The target is blasticidin-S deaminase from Actinomycetes, an enzyme that inactivates the antibiotic blasticidin S; the chain used here may be one domain of it. The binder is a 63-residue minibinder. Everything below, structures and effects on binding alike, is computed and has not been tested at the bench.

Target sequence: MTTLSFVAATELAATLGDDPNHTVAAAALGLNGNIYAGVNNHHFNGGPCAELVVLGVAARAHAGNLATMVAVGDGGRGVISPCGRCRQVMLDQHPDICVLVPLDD

Starting binder sequence: QNFPLPIPAGRMTPEFRARVRERARELRELWAENEGDVEARGRIIDRPAEITEEVVAEDEANQ

Modelled complex:
Amino acid sequence: MTTLSFVAATELAATLGDDPNHTVAAAALGLNGNIYAGVNNHHFNGGPCAELVVLGVAARAHAGNLATMVAVGDGGRGVISPCGRCRQVMLDQHPDICVLVPLDD
Amino acid sequence: QNFPLPIPAGRMTPEFRARVRERARELRELWAENEGDVEARGRIIDRPAEITEEVVAEDEANQ
């Protein structure tokens, strides 16, 4: 179900405020039915995107396969597409994962 | 409202996404037209995943 991860990421993004270090929230739904969420560490030297943080959180929890992933930007920006690094890592680690992307990009 | 599109990680090309987006473009209007109809809106919110699956099936049929 795509709605659960989207709702979780949206709720987490709403808590970020005006903090330039943490500007994106992400959430994944595991095939086990659990939600794993996290926020990015923004830095021009390549700090981890929110999706990568979520992958680490899920791995720590021994989540197994993930069904969906979504990232939501702060300030009402809505769903954002993953960057190339995050897309490749997600594909390699979760080959059947679906990524939620914006309708109007 | 924004309707997120589920895209398989292995199909994240601009071309595939554009095809799904074109098929999904009416959903925002349908959502607005069905305000107050919980069952109709429930079917609309499921459509992006169905559309993605339909586009995948079309590509596989053309191989």
């Amino acid at each position: 179900m795509t709605t659960l991860s989207f709702v979780a990421a949206t709720e987490l993004a709403a808590t970020l405020g005006d903090d330039p270090n943490h500007t994106v929230a992400a959430a994944a739904l595991g095939l086990n039915g659990n939600i794993y969420a996290g926020v990015n560490n923004h830095h021009f030297n390549g700090g981890p995107c929110a999706e990568l943080v979520v992958l680490g959180v899920a791995a720590r929890a021994h989540a197994g396969n993930l069904a969906t992933m979504v990232a939501v930007g702060d300030g009402g920006r809505g769903v954002i597409s993953p960057c190339g690094r995050c897309r490749q890592v997600m594909l390699d680690q979760h080959p059947d994962i679906c990524v939620l992307v914006p309708l109007d990009d | 409202q924004n309707f997120p599109l589920p895209i398989p990680a292995g199909r994240m090309t601009p071309e595939f996404r554009a095809r799904v987006r074109e098929r999904a473009r009416e959903l925002r209007e349908l959502w607005a037209e069905n305000e107050g109809d919980v069952e109709a809106r429930g079917r609309i919110i499921d459509r992006p995943a169905e559309i993605t699956e339909e586009v995948v099936a079309e590509d596989e049929a053309n191989q």

The site on the target combines a strand, C98 to P102, with two helical patches: one near the N-terminus (T2, T3, F6, V7, T10, E11) and one around R87, M90 and L91. Most of this is greasy, but R87 adds a positive charge, and D104 and D105 add negative ones at the chain's end. The starting binder lays a short strand along the target's strand. Binder L5 and I7 make backbone hydrogen bonds to target V101 and V99, and A9 makes one to I97. F3 rests on L103, while R17, R21 and R28 on the first helix face the two aspartates. Each trial below changes the working design, meaning the best one so far.

Trial 1 is a single replacement, F3→A, in the loop leading into the binder's strand. Predicted binding is far weaker, and the working design stays as it is. F3 packs against target L103; with alanine, the model finds no placement it can trust, so there are no new contacts to read. A likely reason is that alanine is too small to replace the lost hydrophobic surface.

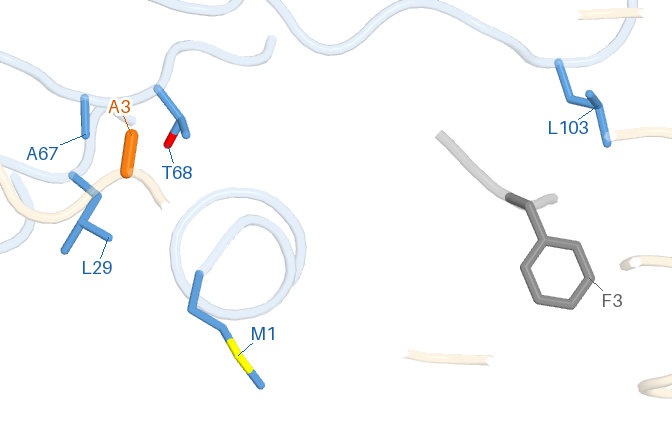
Close-up of F3→A laid onto the earlier design's pose, with the old side chain gray, the new one orange and target residues including L103, M1 and T68 blue. In every panel, a dashed line is a polar contact in that particular model; some don't hold up in repeat predictions, and the text doesn't count them.

Trial 2 combines F3→M, P6→Q, A9→L and R21→W. It scores level with the working design, so nothing is carried forward. L9 reaches R87, M90, L91, I97 and V99, where A9 touches only L91, and it keeps the backbone bond to I97. Q6 adds a hydrogen bond to T2. On the other side, M3 has no lasting contact, L5 loses L103, and W21 packs on L103 without the salt bridge R21 makes to D105. Gains and losses may cancel, though the group can't be separated.

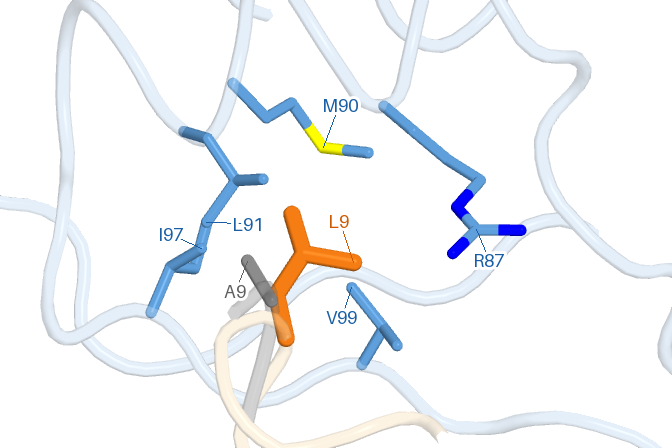
Close-up of A9→L beside target residues R87, M90, L91, I97 and V99.

Trial 3 pairs A9→L with E39→L, the second on the binder's second helix. Computed binding goes up by a large margin, and both replacements enter the working design. L9 again fills the greasy pocket formed by R87, M90, L91, I97 and V99, keeping its backbone bond to I97. L39 only grazes T3 and V7, where E39 touches nothing. Leucine's larger nonpolar side chain probably suits the pocket, but the pair is not tested apart.

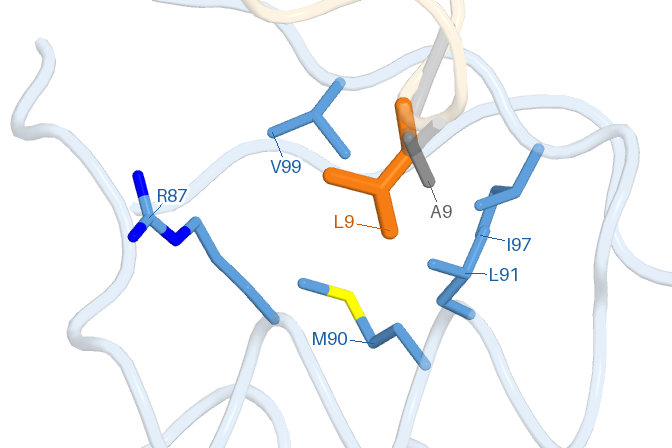
Close-up of A9→L with target residues R87, M90, L91, I97 and V99.

Trial 4 is I7→S, in the middle of the binder's strand. This is expected to reduce affinity sharply, and the working design is unchanged. I7 packs on V101 and shares a backbone hydrogen bond with V99; the serine variant gets no dependable placement. Serine is small and polar, so it probably gives up hydrophobic contact that this strand needs.

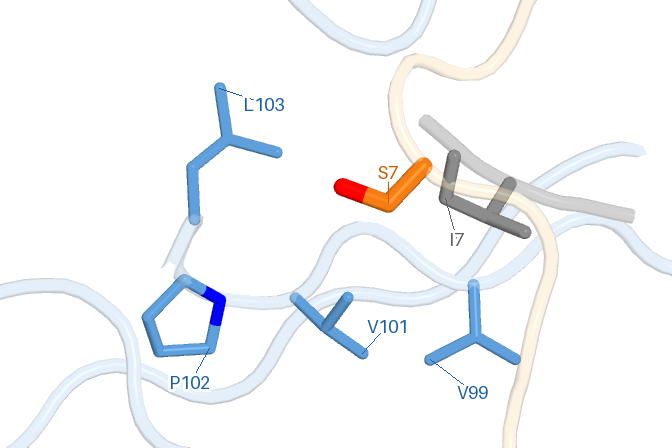
Close-up of I7→S near target residues V99, V101, P102 and L103.

Trial 5 replaces both recent leucines: L9→E and L39→F. The variant scores far below the working design, which stays put. L9 sits among R87, M90, L91, I97 and V99, and L39 lies at the edge of T3 and V7. The model can't place the new version reliably, so neither residue's new contacts are known. A charged glutamate is a poor match for a mostly nonpolar pocket, even with R87 nearby, but F39 changes at the same time.

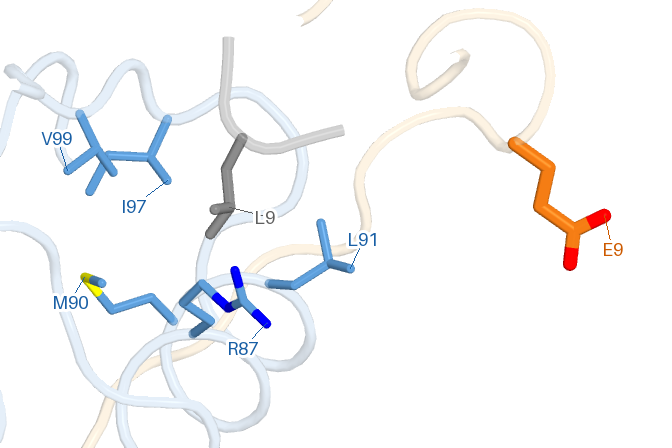
Close-up of L9→E laid onto the earlier design's pose, with target residues R87, M90, L91, I97 and V99.

Trial 6 is P48→I, on the second helix and away from the target. Predicted affinity is higher, and I48 joins the working design. Neither proline nor isoleucine touches the target here. Elsewhere, N2 gains contact with G78 and V79, and R28 with L103, while P4 loses L100, I7 loses V101 and P8 loses C98. These mixed shifts don't explain the gain.

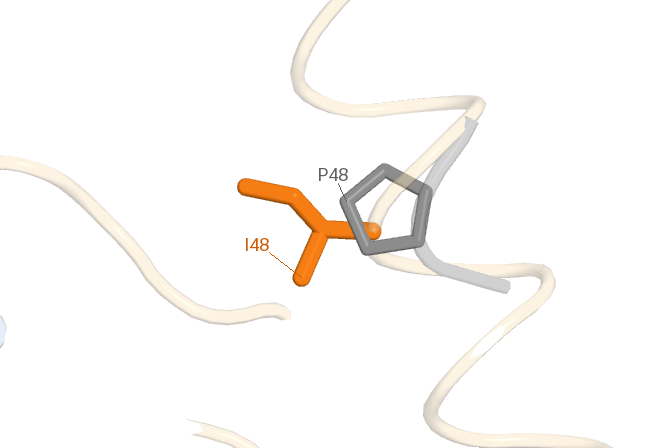
Close-up of P48→I, where no target residue is close enough to be drawn.

Trial 7 brings F3→Y, R17→I, R21→Y and G42→L. Predicted binding is much weaker, and none of the four is kept. Y3 retains both the backbone bond to L103 and the packing on it, and Y21 still packs on L103. L42 gains T3, F6 and V7 but loses the backbone bond G42 makes to T3. The clearest loss is at R17, whose side chain hydrogen-bonds to the backbone of P102 and D105; I17 touches nothing. A nonpolar side chain cannot make those bonds, which may be part of the cause.

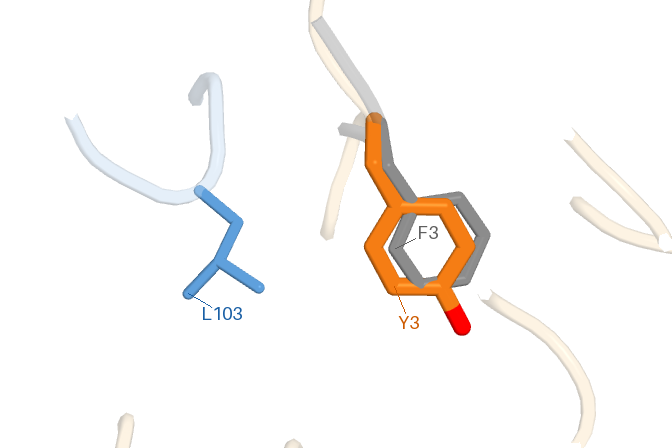
Close-up of F3→Y against target residue L103.

Trial 8 is R21→L alone, on the first helix. Computed binding barely moves, and the working design keeps R21. Arginine and leucine both pack on L103. N2 loses G78 and V79, and R17 loses its bond to the backbone of P102, without visible cost. The positive charge at 21 therefore seems dispensable.

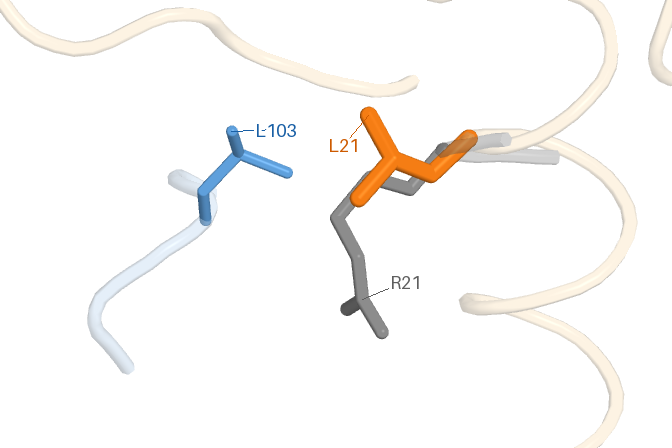
Close-up of R21→L against target residue L103.

Trial 9 makes four replacements: N2→E, L9→W, I45→N and D46→H. The result lands far below the working design, so all four are dropped. W9 keeps most of L9's contacts but not M90. E2 trades N2's hydrogen bonds to the backbone of R77 and V79 for packing on L103. N45 bonds to T2 but no longer packs on F6, and H46 loses D46's bonds to T3. Polar asparagine is probably a weak substitute for isoleucine beside F6, though the blame can't be divided.

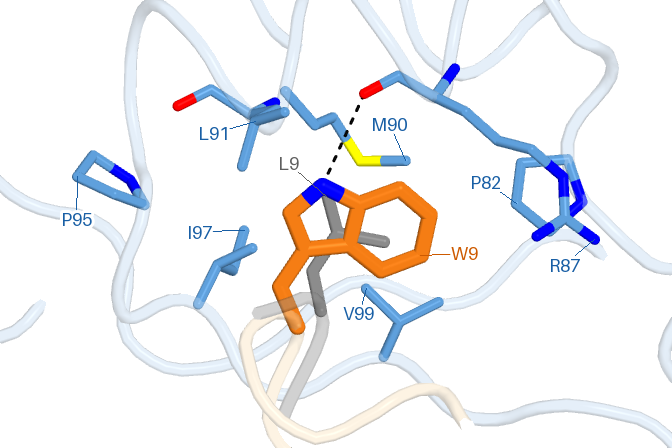
Close-up of L9→W among target residues including R87, M90, L91, I97 and V99.

Trial 10 tries N2→Y, L5→M, V38→L and G42→N. It is expected to reduce affinity, plainly but not drastically, and the working design stands. M5 keeps L5's backbone bond to V101 and its packing on L103, and L38 covers F6, V7 and T10 just as V38 does. Y2 loses N2's bonds to R77 and V79, N42 loses the backbone bond to T3, and D46 gives up M1 and T3. Fewer polar contacts may account for the drop.

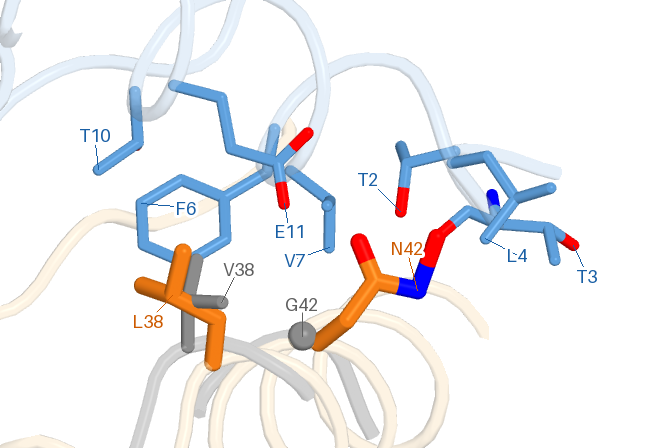
Close-up of V38→L and G42→N near target residues T3, L4, F6, V7 and T10.

Trial 11 is G10→S, in the loop just after the binder's strand. The variant scores about even, and G10 remains. Either residue makes only light contact with L91 and P95. Serine is also small, which probably explains why so little changes.

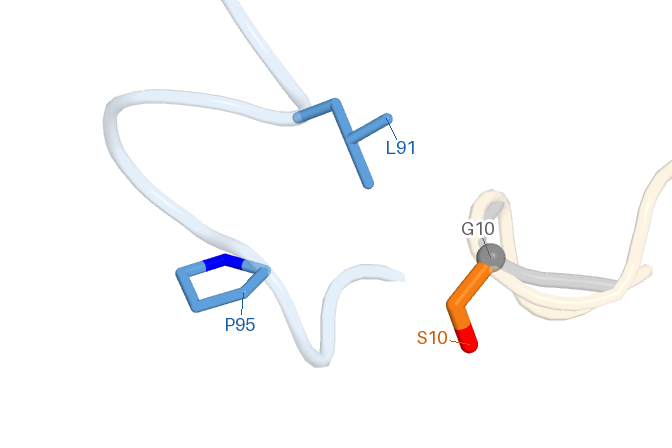
Close-up of G10→S near target residues L91 and P95.

Trial 12 groups N2→E, F3→Y, P8→N and A49→N. Predicted affinity is far lower, and the working design is untouched. Before the change, N2 bonds to the backbone of R77 and V79, F3 sits on L103, P8 brushes I97 and C98, and A49 brushes T2. Afterward the model offers no trustworthy arrangement, so the contacts cannot show which replacement does the harm.

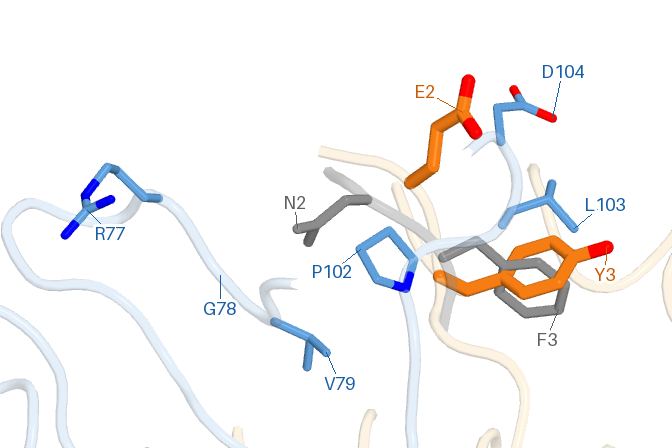
Close-up of N2→E and F3→Y near target residues including R77, V79, P102 and L103.

Trial 13 combines F3→L, P4→M, L9→I and R43→Y. Computed binding goes down steeply, and nothing is adopted. Yet many contacts persist or grow: L3 still packs on and bonds to L103, M4 adds L100 and P102, and Y43 adds packing on T3. I9 gains P95 but loses V99, and N2 loses G78 and V79. Those losses look too small to explain the size of the fall.

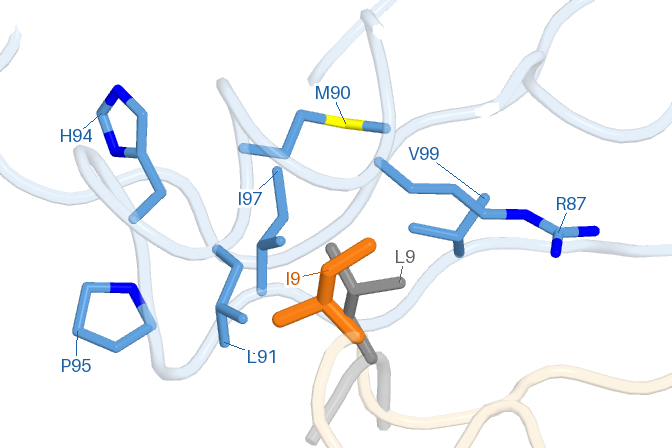
Close-up of L9→I among target residues including R87, M90, L91, P95 and I97.

Trial 14 is L5→W alone, on the binder's strand. Predicted binding is far weaker, so L5 stays. W5 still makes the backbone bond to V101 and packs on L103. The losses lie elsewhere: R28 leaves L103, R43 drops its backbone bond to T3, and D46 leaves M1. Tryptophan's bulk may disturb how the rest of the binder sits.

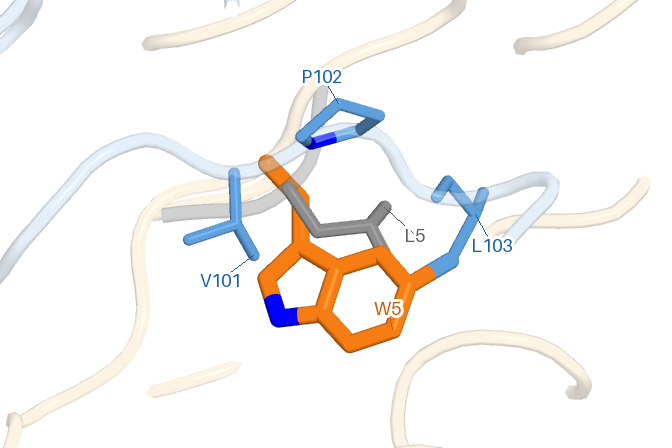
Close-up of L5→W against target residues V101, P102 and L103.

Trial 15 makes four replacements: P6→I, M12→D, R21→A and E26→D. The variant scores above the working design and takes its place, with all four carried forward. I6 packs on C98 and L100, which P6 only skims. D12 gives up M12's packing on V101 for a salt bridge with R87. A21 barely reaches L103, and position 26 touches nothing either way. Pairing an acid with R87 is favorable chemistry and may contribute, but no single replacement can claim the gain.

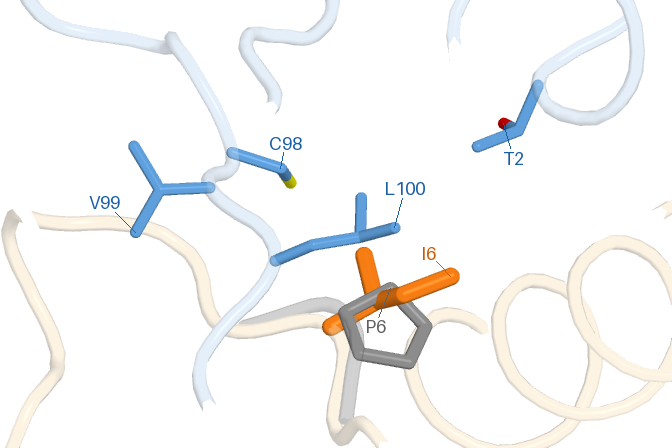
Close-up of P6→I near target residues T2, C98, V99 and L100.

Trial 16 pairs F3→G with I7→K. This scores far below the new working design, which is retained. G3 keeps the backbone bond to L103 but has no side chain to pack there. K7 keeps its backbone bond to V99 and forms a salt bridge with D105, yet it also brings its positive charge close to R87. Losing the phenylalanine ring probably hurts, and like-charge repulsion may add to it.

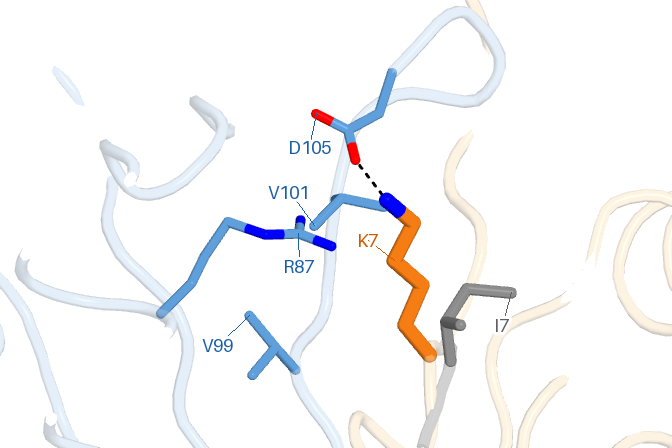
Close-up of I7→K near target residues R87, V99, V101 and D105.

Trial 17 is I6→L. Predicted affinity is essentially unchanged, and I6 stays. Leucine packs on C98 and L100 as isoleucine does and adds V99, while P4 picks up L100. The two side chains are similar in size and equally nonpolar, which fits the even result.

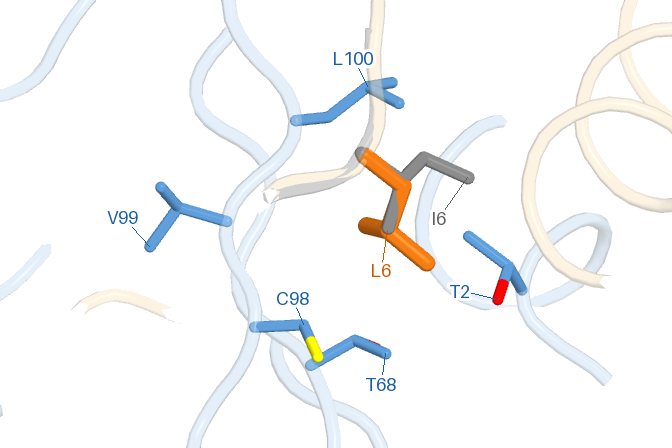
Close-up of I6→L near target residues T2, T68, C98, V99 and L100.

Trial 18 is I6→H, at the same position. Computed binding again holds steady, and the working design does not change. H6 packs on C98 and L100, adds T2, and hydrogen-bonds to T2 and T68. The new polar contacts may simply offset the loss of a fully nonpolar side chain.

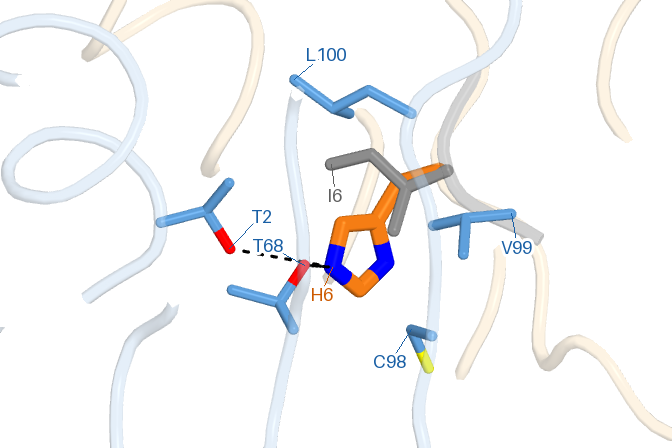
Close-up of I6→H near target residues T2, T68, C98, V99 and L100.

The best design overall is the one from trial 15. It differs from the start by P6→I, A9→L, M12→D, R21→A, E26→D, E39→L and P48→I, and its predicted binding is far stronger than the starting binder's.

Final binder sequence: QNFPLIIPLGRDTPEFRARVAERARDLRELWAENEGDVLARGRIIDRIAEITEEVVAEDEANQ

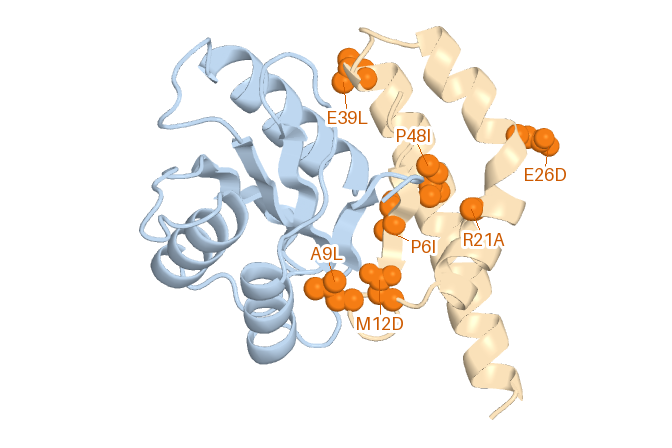
The whole final complex, with the target pale blue, the binder pale orange and the side chains that differ from the start shown as orange spheres.

What does this target want from a binder? The predictions favor a short, mostly nonpolar strand laid along C98 to P102, held by backbone hydrogen bonds and flanked by side chains that fill the greasy patches.

Position 3 favors phenylalanine on L103. Alanine alone is predicted to be very costly; glycine, tyrosine and leucine appear only in groups that fall far, and methionine in one that holds level. Position 5 favors leucine: tryptophan alone scores far lower even with its local contacts intact, and methionine appears only in a weaker group. Position 7 favors isoleucine, since serine alone is badly predicted and lysine fares no better alongside F3→G. Keeping the backbone bonds is evidently not enough when the side chain is wrong.

Position 9 favors leucine in the pocket of R87, M90, L91, I97 and V99. Glutamate, tryptophan and isoleucine all appear in groups that score far lower, though none is tested alone. Position 6 is more forgiving: isoleucine, leucine and histidine come out about equal.

Around these, an acid at 12 can pair with R87, and arginine at 17 can hydrogen-bond to the backbone of D105; both are reasonable choices, but neither is isolated. Position 21 doesn't seem to need its charge. On the second helix, V38 and I45 cover F6, while G42 and D46 bond to T3, so nonpolar side chains facing F6 and polar contacts at T3 are worth keeping. P48→I is a reminder that a replacement can help in the predictions without touching the target at all.

The main things to avoid are shrinking the side chains at 3 and 7, forcing tryptophan into position 5, and, with less certainty, putting a charge in the pocket at 9.